# Substitutions in an antibody Fv modelled against lichenan-specific phosphotransferase enzyme IIA

The target was the lichenan-specific phosphotransferase enzyme IIA component from Bacillota.

Target sequence: MENAQPEKSQPDLEQIVFNLVLHGGNARAKAYEALDAAEAGDFTQAEKSLEEADEEFYEGHKYQNLLVQGQLEKDTTPSFLVIHAQDQLMTALAEKTLIKREISLYKRVHELEKKVR

Starting Fv, numbered sequentially along each chain: VH: EVQLVESGGGLVQPGGSLRLSCAASGFDFSIRRMNWVRQAPGKGLEWVGEIRTSANGGTTHYAESVKGRFTISRDDSKNSLYLQMNSLKTEDTAVYYCARLFPKETEKEKKTGNNKPWGQGTTVTVSS VL: DIVMTQTPLSLSVTPGQPASISCKSSQSLLGLDGTNILNWVLQKPGQSPQRLIYEATNRASGVPDRFSGSGSGTDFTLKISRVEAEDVGVYYCMQNGFTITFGQGTKLEIK

Predicted starting complex, target first:
Amino acid sequence: MENAQPEKSQPDLEQIVFNLVLHGGNARAKAYEALDAAEAGDFTQAEKSLEEADEEFYEGHKYQNLLVQGQLEKDTTPSFLVIHAQDQLMTALAEKTLIKREISLYKRVHELEKKVR
Amino acid sequence: EVQLVESGGGLVQPGGSLRLSCAASGFDFSIRRMNWVRQAPGKGLEWVGEIRTSANGGTTHYAESVKGRFTISRDDSKNSLYLQMNSLKTEDTAVYYCARLFPKETEKEKKTGNNKPWGQGTTVTVSS
Amino acid sequence: DIVMTQTPLSLSVTPGQPASISCKSSQSLLGLDGTNILNWVLQKPGQSPQRLIYEATNRASGVPDRFSGSGSGTDFTLKISRVEAEDVGVYYCMQNGFTITFGQGTKLEIK
Repeated sequence: MENAQPEKSQPDLEQIVFNLVLHGGNARAKAYEALDAAEAGDFTQAEKSLEEADEEFYEGHKYQNLLVQGQLEKDTTPSFLVIHAQDQLMTALAEKTLIKREISLYKRVHELEKKVR
Repeated sequence: EVQLVESGGGLVQPGGSLRLSCAASGFDFSIRRMNWVRQAPGKGLEWVGEIRTSANGGTTHYAESVKGRFTISRDDSKNSLYLQMNSLKTEDTAVYYCARLFPKETEKEKKTGNNKPWGQGTTVTVSS
Repeated sequence: DIVMTQTPLSLSVTPGQPASISCKSSQSLLGLDGTNILNWVLQKPGQSPQRLIYEATNRASGVPDRFSGSGSGTDFTLKISRVEAEDVGVYYCMQNGFTITFGQGTKLEIK
């Protein structure tokens, strides 16, 4: 289905917080899908899921940039809710990064198991 | 190999309409946001707009100079990106590129050494 | 929108000599993850643009190591340690935040 939905206004703070949590969660979910695929030996699916995780993380990162821009311009102290939302994106980054290394480890283990047979 | 091929350019009168297409291959188009960028004769690059993935609602963002006149759409089943241009003005005369402007290289781009995630461009001329 | 300002707008260099291009943004491009959303793009004569540098400092695949990017926040620099004839073209900095904007471009010519 063709999808075209023009953006009419910049997001407000509530929308920024929502998108940080949403895309952080989506990035995390896709990264764990990639890890599951790698554990099962399906490295083609693992690569695809990891690319999807990168796209989700980048989407969240775009909203984070708006938040940083607003703080620098306004000299405002971020609320607890904003800090929590950024933590969701940052923990997704950390988990995604570690999972990439774990997938490399599974590739090595898979190749070694073939040789031991 | 990653490829982006634009088409649909041509000569059109002011106030007219034109639809550009971009055919994508060599990567998973459905999971990538896509962009249009234009370059007027003798001028620099100007971002036209972006469309996000269908999973992210397929939302679009536009440069102020084209808002309300241009519409970006995509068809993931055909690996195609579109730019509908309405109410064309002479200042819209440019080469139009489709591009993947993701801030990192993909794993496929690294493996192939492909550093040109831009198409060859299609020329739009708006004059009477 | 974030304004990207390049200097110089034109540069004429003897082959083998270094070149340096500055790009300044109207707002910080540094994300909380420590990366800058700043790219460098080269458009050679008669060609479509190509990626040179992403995230301010990372060379794209296939880009010679004589190209280097540096800077953070609002001030960024592209350096070419030894300019070659094939480096002729227009260099753009580009920010890739919520919207996307390009600098004006720096035309590099060989003397």

Nothing was measured in the laboratory; every structure and effect came from computational prediction.

## Design 1

Heavy-chain K104E/light-chain L32F was expected to lower affinity for the target. In the parent sequence, heavy-chain K104 lay near the like charges of target K96 and K100, and light-chain L32 rested against target Q64, V68 and Q86. The variant could not be placed reliably, so contacts did not explain the loss. Neither substitution was kept.

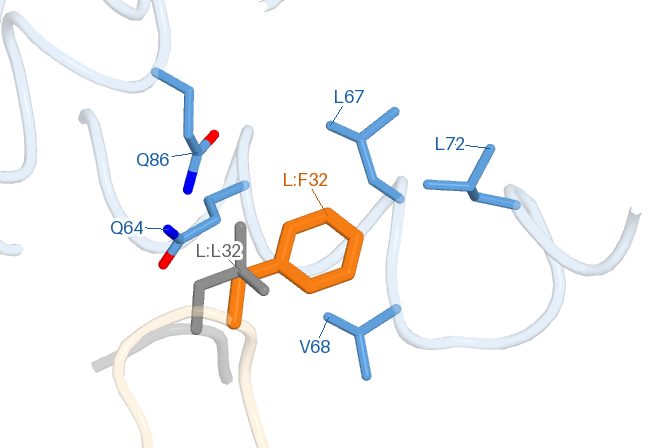
Light-chain L32F (old side chain gray, new orange) with target Q64, V68 and Q86 (blue). Only one of the repeated predictions is pictured each time, with dashes for its possible hydrogen bonds; the discussion ignores those that don't recur across predictions.

## Design 2

As a result of heavy-chain I31L/light-chain N96K, predicted affinity fell. Heavy-chain I31 had touched target E52, whereas light-chain N96, in CDR-L3, had no consistent partner. With no dependable structure, the effects of altered branching and added charge could not be separated, and the pair was discarded.

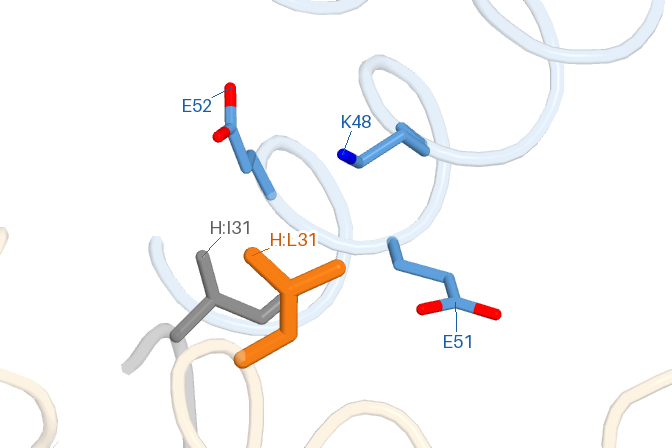
Heavy-chain I31L with target K48, E51 and E52.

## Design 3

In the modelled complex, the light-chain G97Q variant bound about as favorably as the parent sequence. This residue's backbone hydrogen bond moved from target K62 to N65, with which the glutamine also made side-chain contact and a further hydrogen bond. Light-chain F98 took over the backbone bond to target K62. The rearrangement brought no net benefit, and glycine was retained.

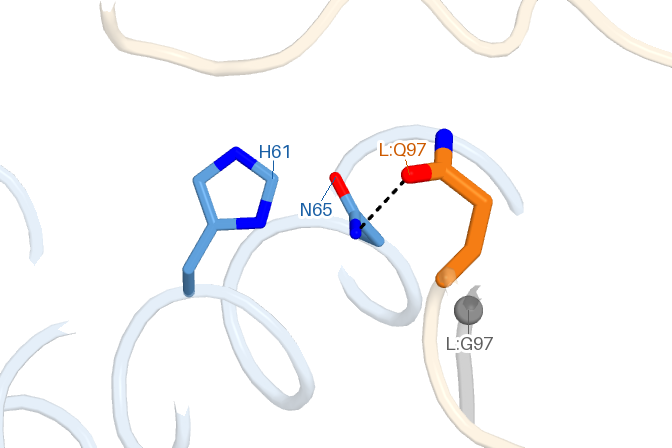
Light-chain G97Q with target H61 and N65.

## Design 4

Heavy-chain R32Y/light-chain L32F was predicted to be strongly affinity-reducing and was rejected. Tyrosine removed the charge behind the salt bridge from heavy-chain R32 to target E51, while phenylalanine added bulk beside target Q64, V68 and Q86. Losing the charge pair may have contributed, but no reliable arrangement emerged to confirm this.

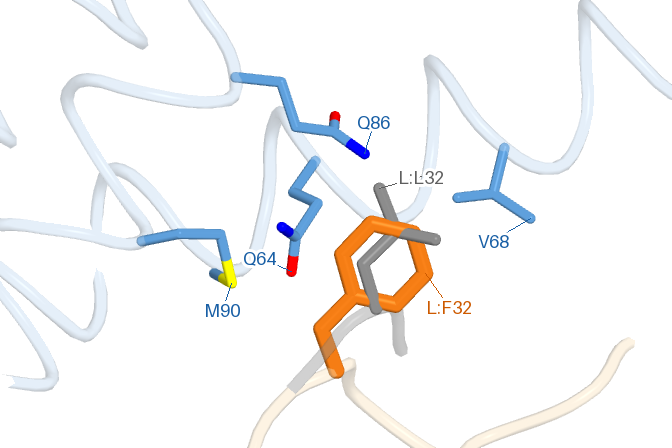
Light-chain L32F with target Q64, V68, Q86 and M90.

## Design 5

Introduced into this binder, heavy-chain R33L/light-chain L32R was roughly neutral for predicted binding. Heavy-chain L33 gave up salt bridges to target E55 and E59, but kept the backbone hydrogen bond to E55 and packed against K62, formerly a like-charged neighbor. Heavy-chain R32 gained a bridge to target E55, possibly compensating. Light-chain R32 preserved the leucine's packing and added a hydrogen bond to target Q86. The parent sequence stood.

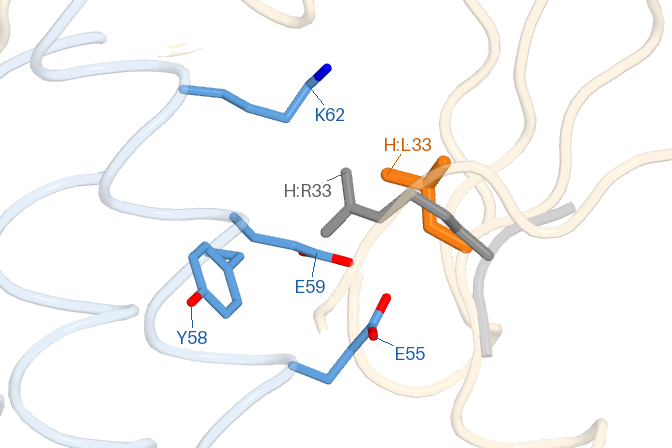
Heavy-chain R33L with target E55, Y58, E59 and K62.

## Design 6

Heavy-chain F102I/light-chain L32T was expected to lower affinity sharply and was dropped. Heavy-chain F102, in CDR-H3, had covered D54, E55 and Y58 on a target helix, while light-chain L32 met target Q64, V68 and Q86. Both replacements were smaller and may have covered these surfaces poorly, although the variant's structure was uncertain.

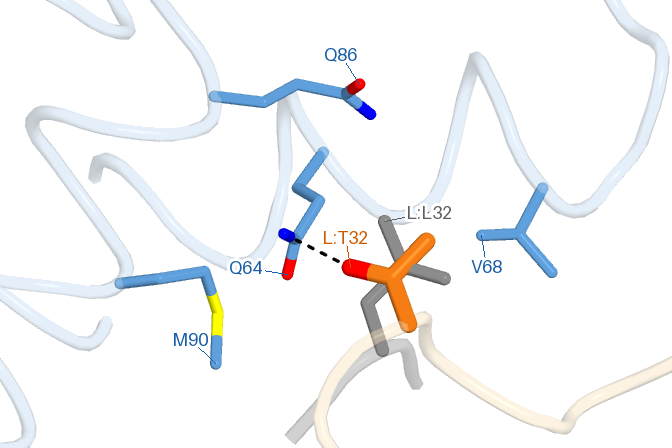
Light-chain L32T with target Q64, V68, Q86 and M90.

## Design 7

With heavy-chain R33K, predicted affinity was essentially neither gained nor lost. Lysine kept the salt bridge to target E59 and stayed near K62, but lost contact with E55, which heavy-chain R32 again bridged. Light-chain G97 and F98 lost contacts with target K62, while light-chain I37 settled against target H61. Arginine thus appeared replaceable here, though it was retained.

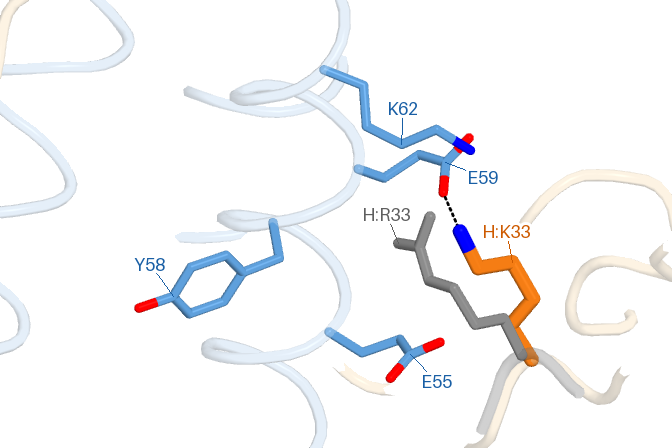
Heavy-chain R33K with target E55, Y58, E59 and K62.

## Design 8

The heavy-chain I31Q/light-chain D33L variant was modelled to bind far less favorably than the parent sequence. Glutamine made the contact site for target E52 polar. Light-chain D33 had lain against target M90 and L93 and hydrogen-bonded to H61, a bond that a leucine side chain cannot form. No trustworthy structure showed which change mattered, and both were discarded.

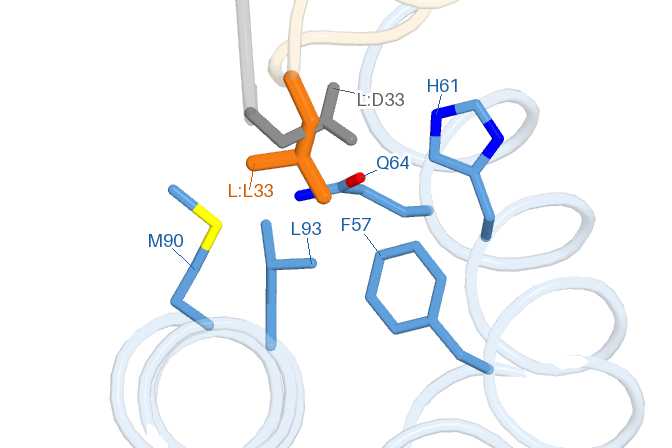
Light-chain D33L with target H61, M90 and L93.

## Design 9

Heavy-chain D28G/R32D was computed to be affinity-reducing and was not kept. These CDR-H1 residues had formed salt bridges with target K48 and E51, respectively. The new geometry was unresolved, but removing both pairs and presenting a carboxylate to an acidic surface plausibly accounted for the decline.

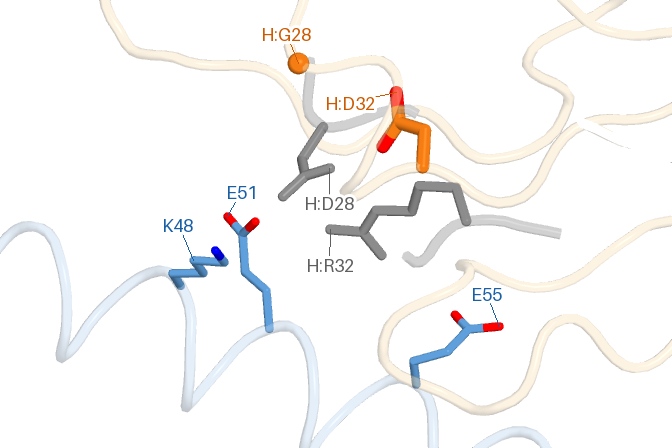
Heavy-chain D28G/R32D with target K48, E51 and E55.

## Design 10

Introduced together, light-chain D33Y/I37D improved predicted binding and became the parent sequence. Light-chain Y33 lacked the aspartate's hydrogen bond to target H61, but its ring spread across F57, H61 and Q64 as well as M90 and L93. Where light-chain I37 had only grazed target H61 and N65, D37 hydrogen-bonded to both. Light-chain G97 shifted its backbone bond to target N65, leaving target K62 to light-chain F98. The substitutions may have been complementary, one covering a largely hydrophobic patch and the other satisfying its polar edge.

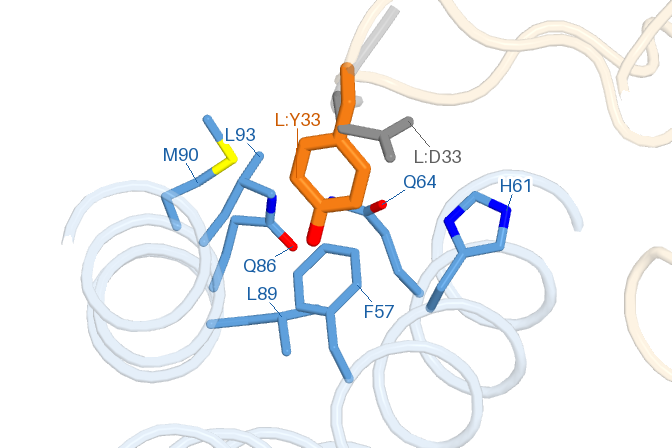
Light-chain D33Y with target F57, H61, Q64, M90 and L93.

## Design 11

Heavy-chain K104E alone was expected to raise affinity and was carried forward. Glutamate made no persistent contact, so the gain probably reflected relief of repulsion from target K96 and K100. Heavy-chain P103, T106 and K108 also gained packing against target E55, E51 and E47, respectively. Meanwhile, heavy-chain F102 withdrew from target D54 and E55, and heavy-chain R32 lost its bridge to target E51.

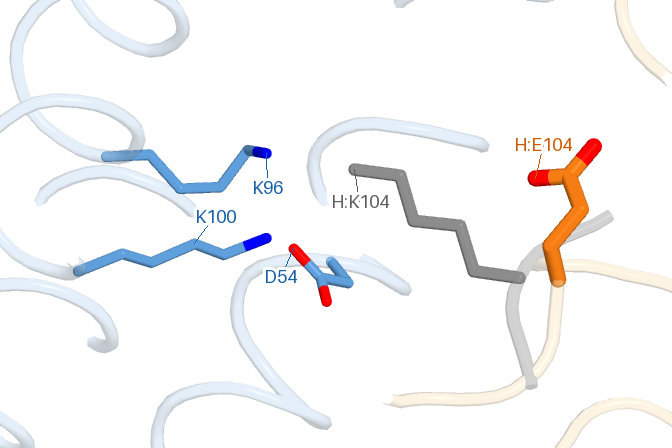
Heavy-chain K104E with target D54, K96 and K100.

## Design 12

As a result of heavy-chain R33Y/F102S with light-chain D37Y, much predicted affinity was lost. The substitutions removed the charge paired with target E55 and E59, the ring against Y58, and the carboxylate bonded to H61 and N65. Any could have been responsible, as the complex was poorly defined, and none was kept.

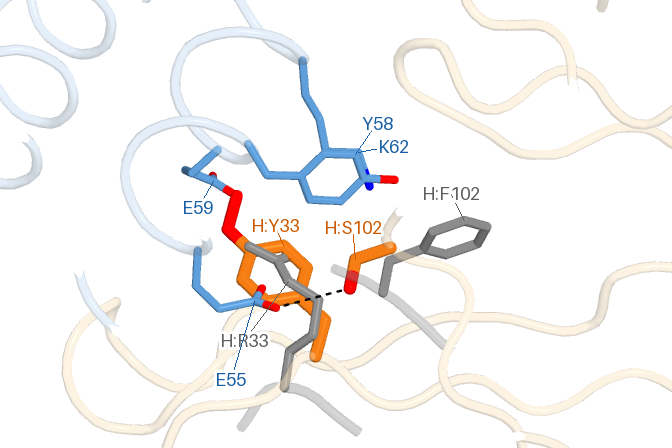
Heavy-chain R33Y/F102S with target E55, Y58, E59 and K62.

## Design 13

In the modelled complex, the heavy-chain R52K/light-chain L32F variant bound more favorably than the parent sequence and replaced it. Lysine, in CDR-H2, preserved the salt bridge to target E59 but not the hydrogen bond to H23. Phenylalanine extended the leucine's contact with target Q64 and V68 to Q86 and M90. The Fv shifted, and light-chain Y33 lost a hydrogen bond it had by then formed with target H61. Since L32F also featured in designs 1 and 4, its value may have depended on the surrounding sequence; it was never tested alone.

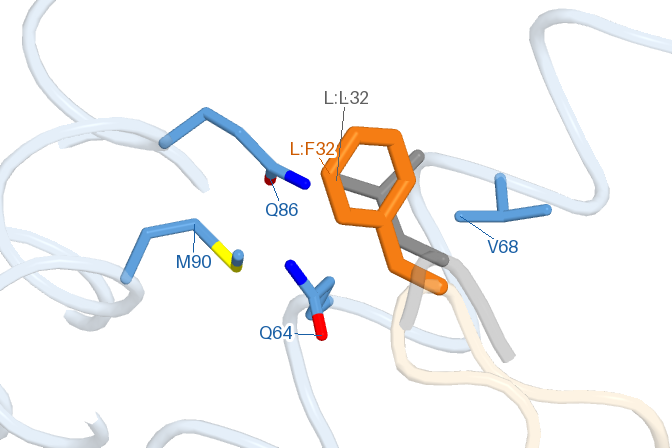
Light-chain L32F with target Q64, V68, Q86 and M90.

## Design 14

Heavy-chain D28T/K52S with light-chain Q27K was predicted to be affinity-enhancing and was adopted. Light-chain Q27 had only brushed target Q69, whereas lysine formed a salt bridge with E73. The heavy-chain substitutions gave up bridges to target K48 and E59, suggesting that these were dispensable. Heavy-chain N56 regained packing against target H23, and light-chain Y33 recovered its hydrogen bond to target H61. No single substitution could be credited.

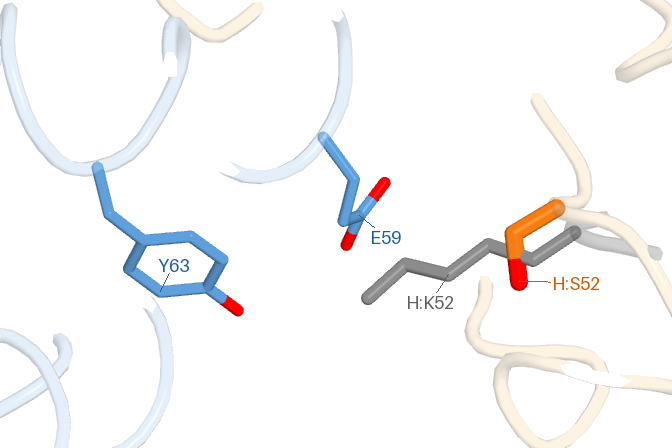
Heavy-chain K52S with target E59 and Y63.

## Design 15

Light-chain F98Y was an approximately neutral change for predicted binding and was not retained. Tyrosine kept the contacts with target P11, K62 and L66 but lost Y63, and its hydroxyl found no evident partner. Heavy-chain T106 gained a hydrogen bond to target E47, while heavy-chain R32 and N56 lost contact with target E51 and H23, respectively.

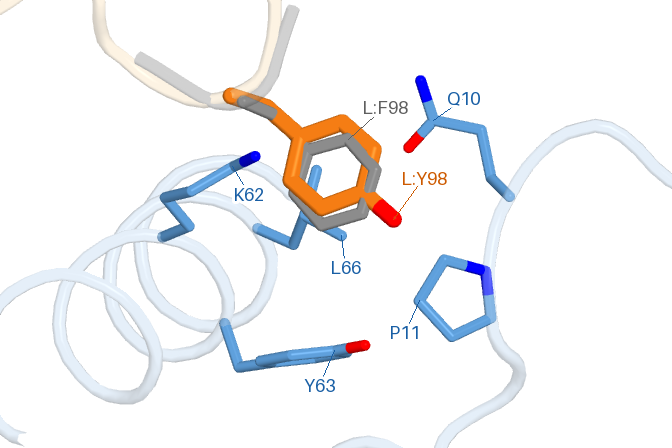
Light-chain F98Y with target P11, K62, Y63 and L66.

## Design 16

Heavy-chain R33P with light-chain K27Q/D37L was expected to lower affinity greatly and was rejected. The replaced side chains had supplied salt bridges to target E55, E59 and E73 and hydrogen bonds to H61 and N65. Proline may also have distorted CDR-H1, but the structure was too uncertain to establish a cause.

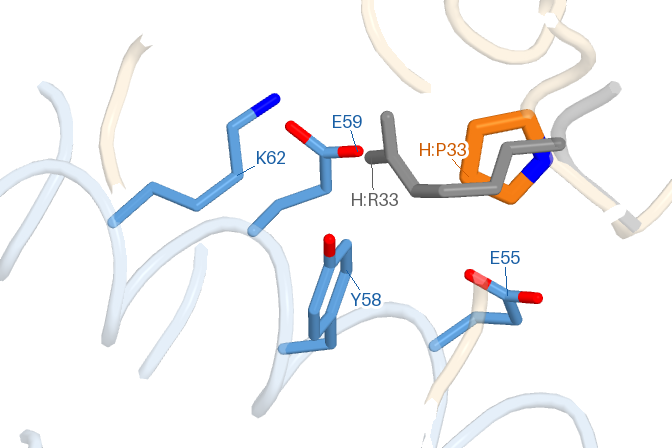
Heavy-chain R33P with target E55, Y58, E59 and K62.

## Resulting sequence and target preferences

Design 14 was the best overall, with a confidently modelled interface and far better predicted binding than the start. It carried heavy-chain D28T/R52S/K104E and light-chain Q27K/L32F/D33Y/I37D.

Final Fv: VH: EVQLVESGGGLVQPGGSLRLSCAASGFTFSIRRMNWVRQAPGKGLEWVGEISTSANGGTTHYAESVKGRFTISRDDSKNSLYLQMNSLKTEDTAVYYCARLFPEETEKEKKTGNNKPWGQGTTVTVSS VL: DIVMTQTPLSLSVTPGQPASISCKSSKSLLGFYGTNDLNWVLQKPGQSPQRLIYEATNRASGVPDRFSGSGSGTDFTLKISRVEAEDVGVYYCMQNGFTITFGQGTKLEIK

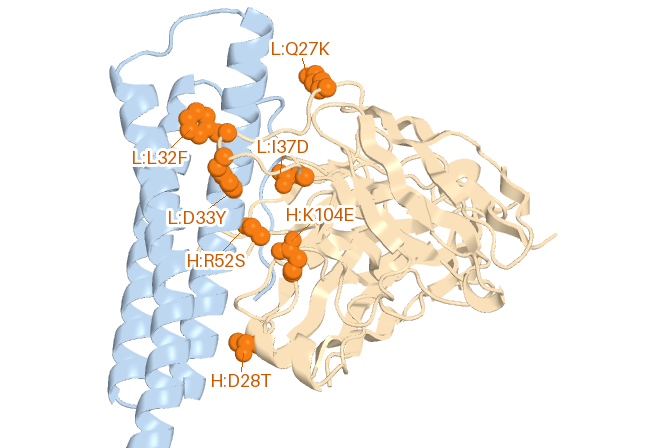
The final complex, with the target pale blue, the binder pale orange and substituted side chains as orange spheres.

The predictions favored aromatic residues at light-chain 32 and 33, covering target F57, V68, M90 and L93, and another at light-chain 98, against target P11, K62 and L66. They also favored aspartate at light-chain 37 for target H61 and N65, and lysine at light-chain 27 for target E73. Most of these preferences were inferred from combined substitutions.

On the heavy chain, the predictions favored positive charge at 32 and 33 facing target E51, E55 and E59, although 33 tolerated leucine in one pairing. Heavy-chain E50 paired with target K62, and heavy-chain F102 and P103 covered target Y58. The predictions argued against lysine at heavy-chain 104 and, less directly, against removing the charge at heavy-chain 32, the ring at heavy-chain 102 or the carboxylate at light-chain 37.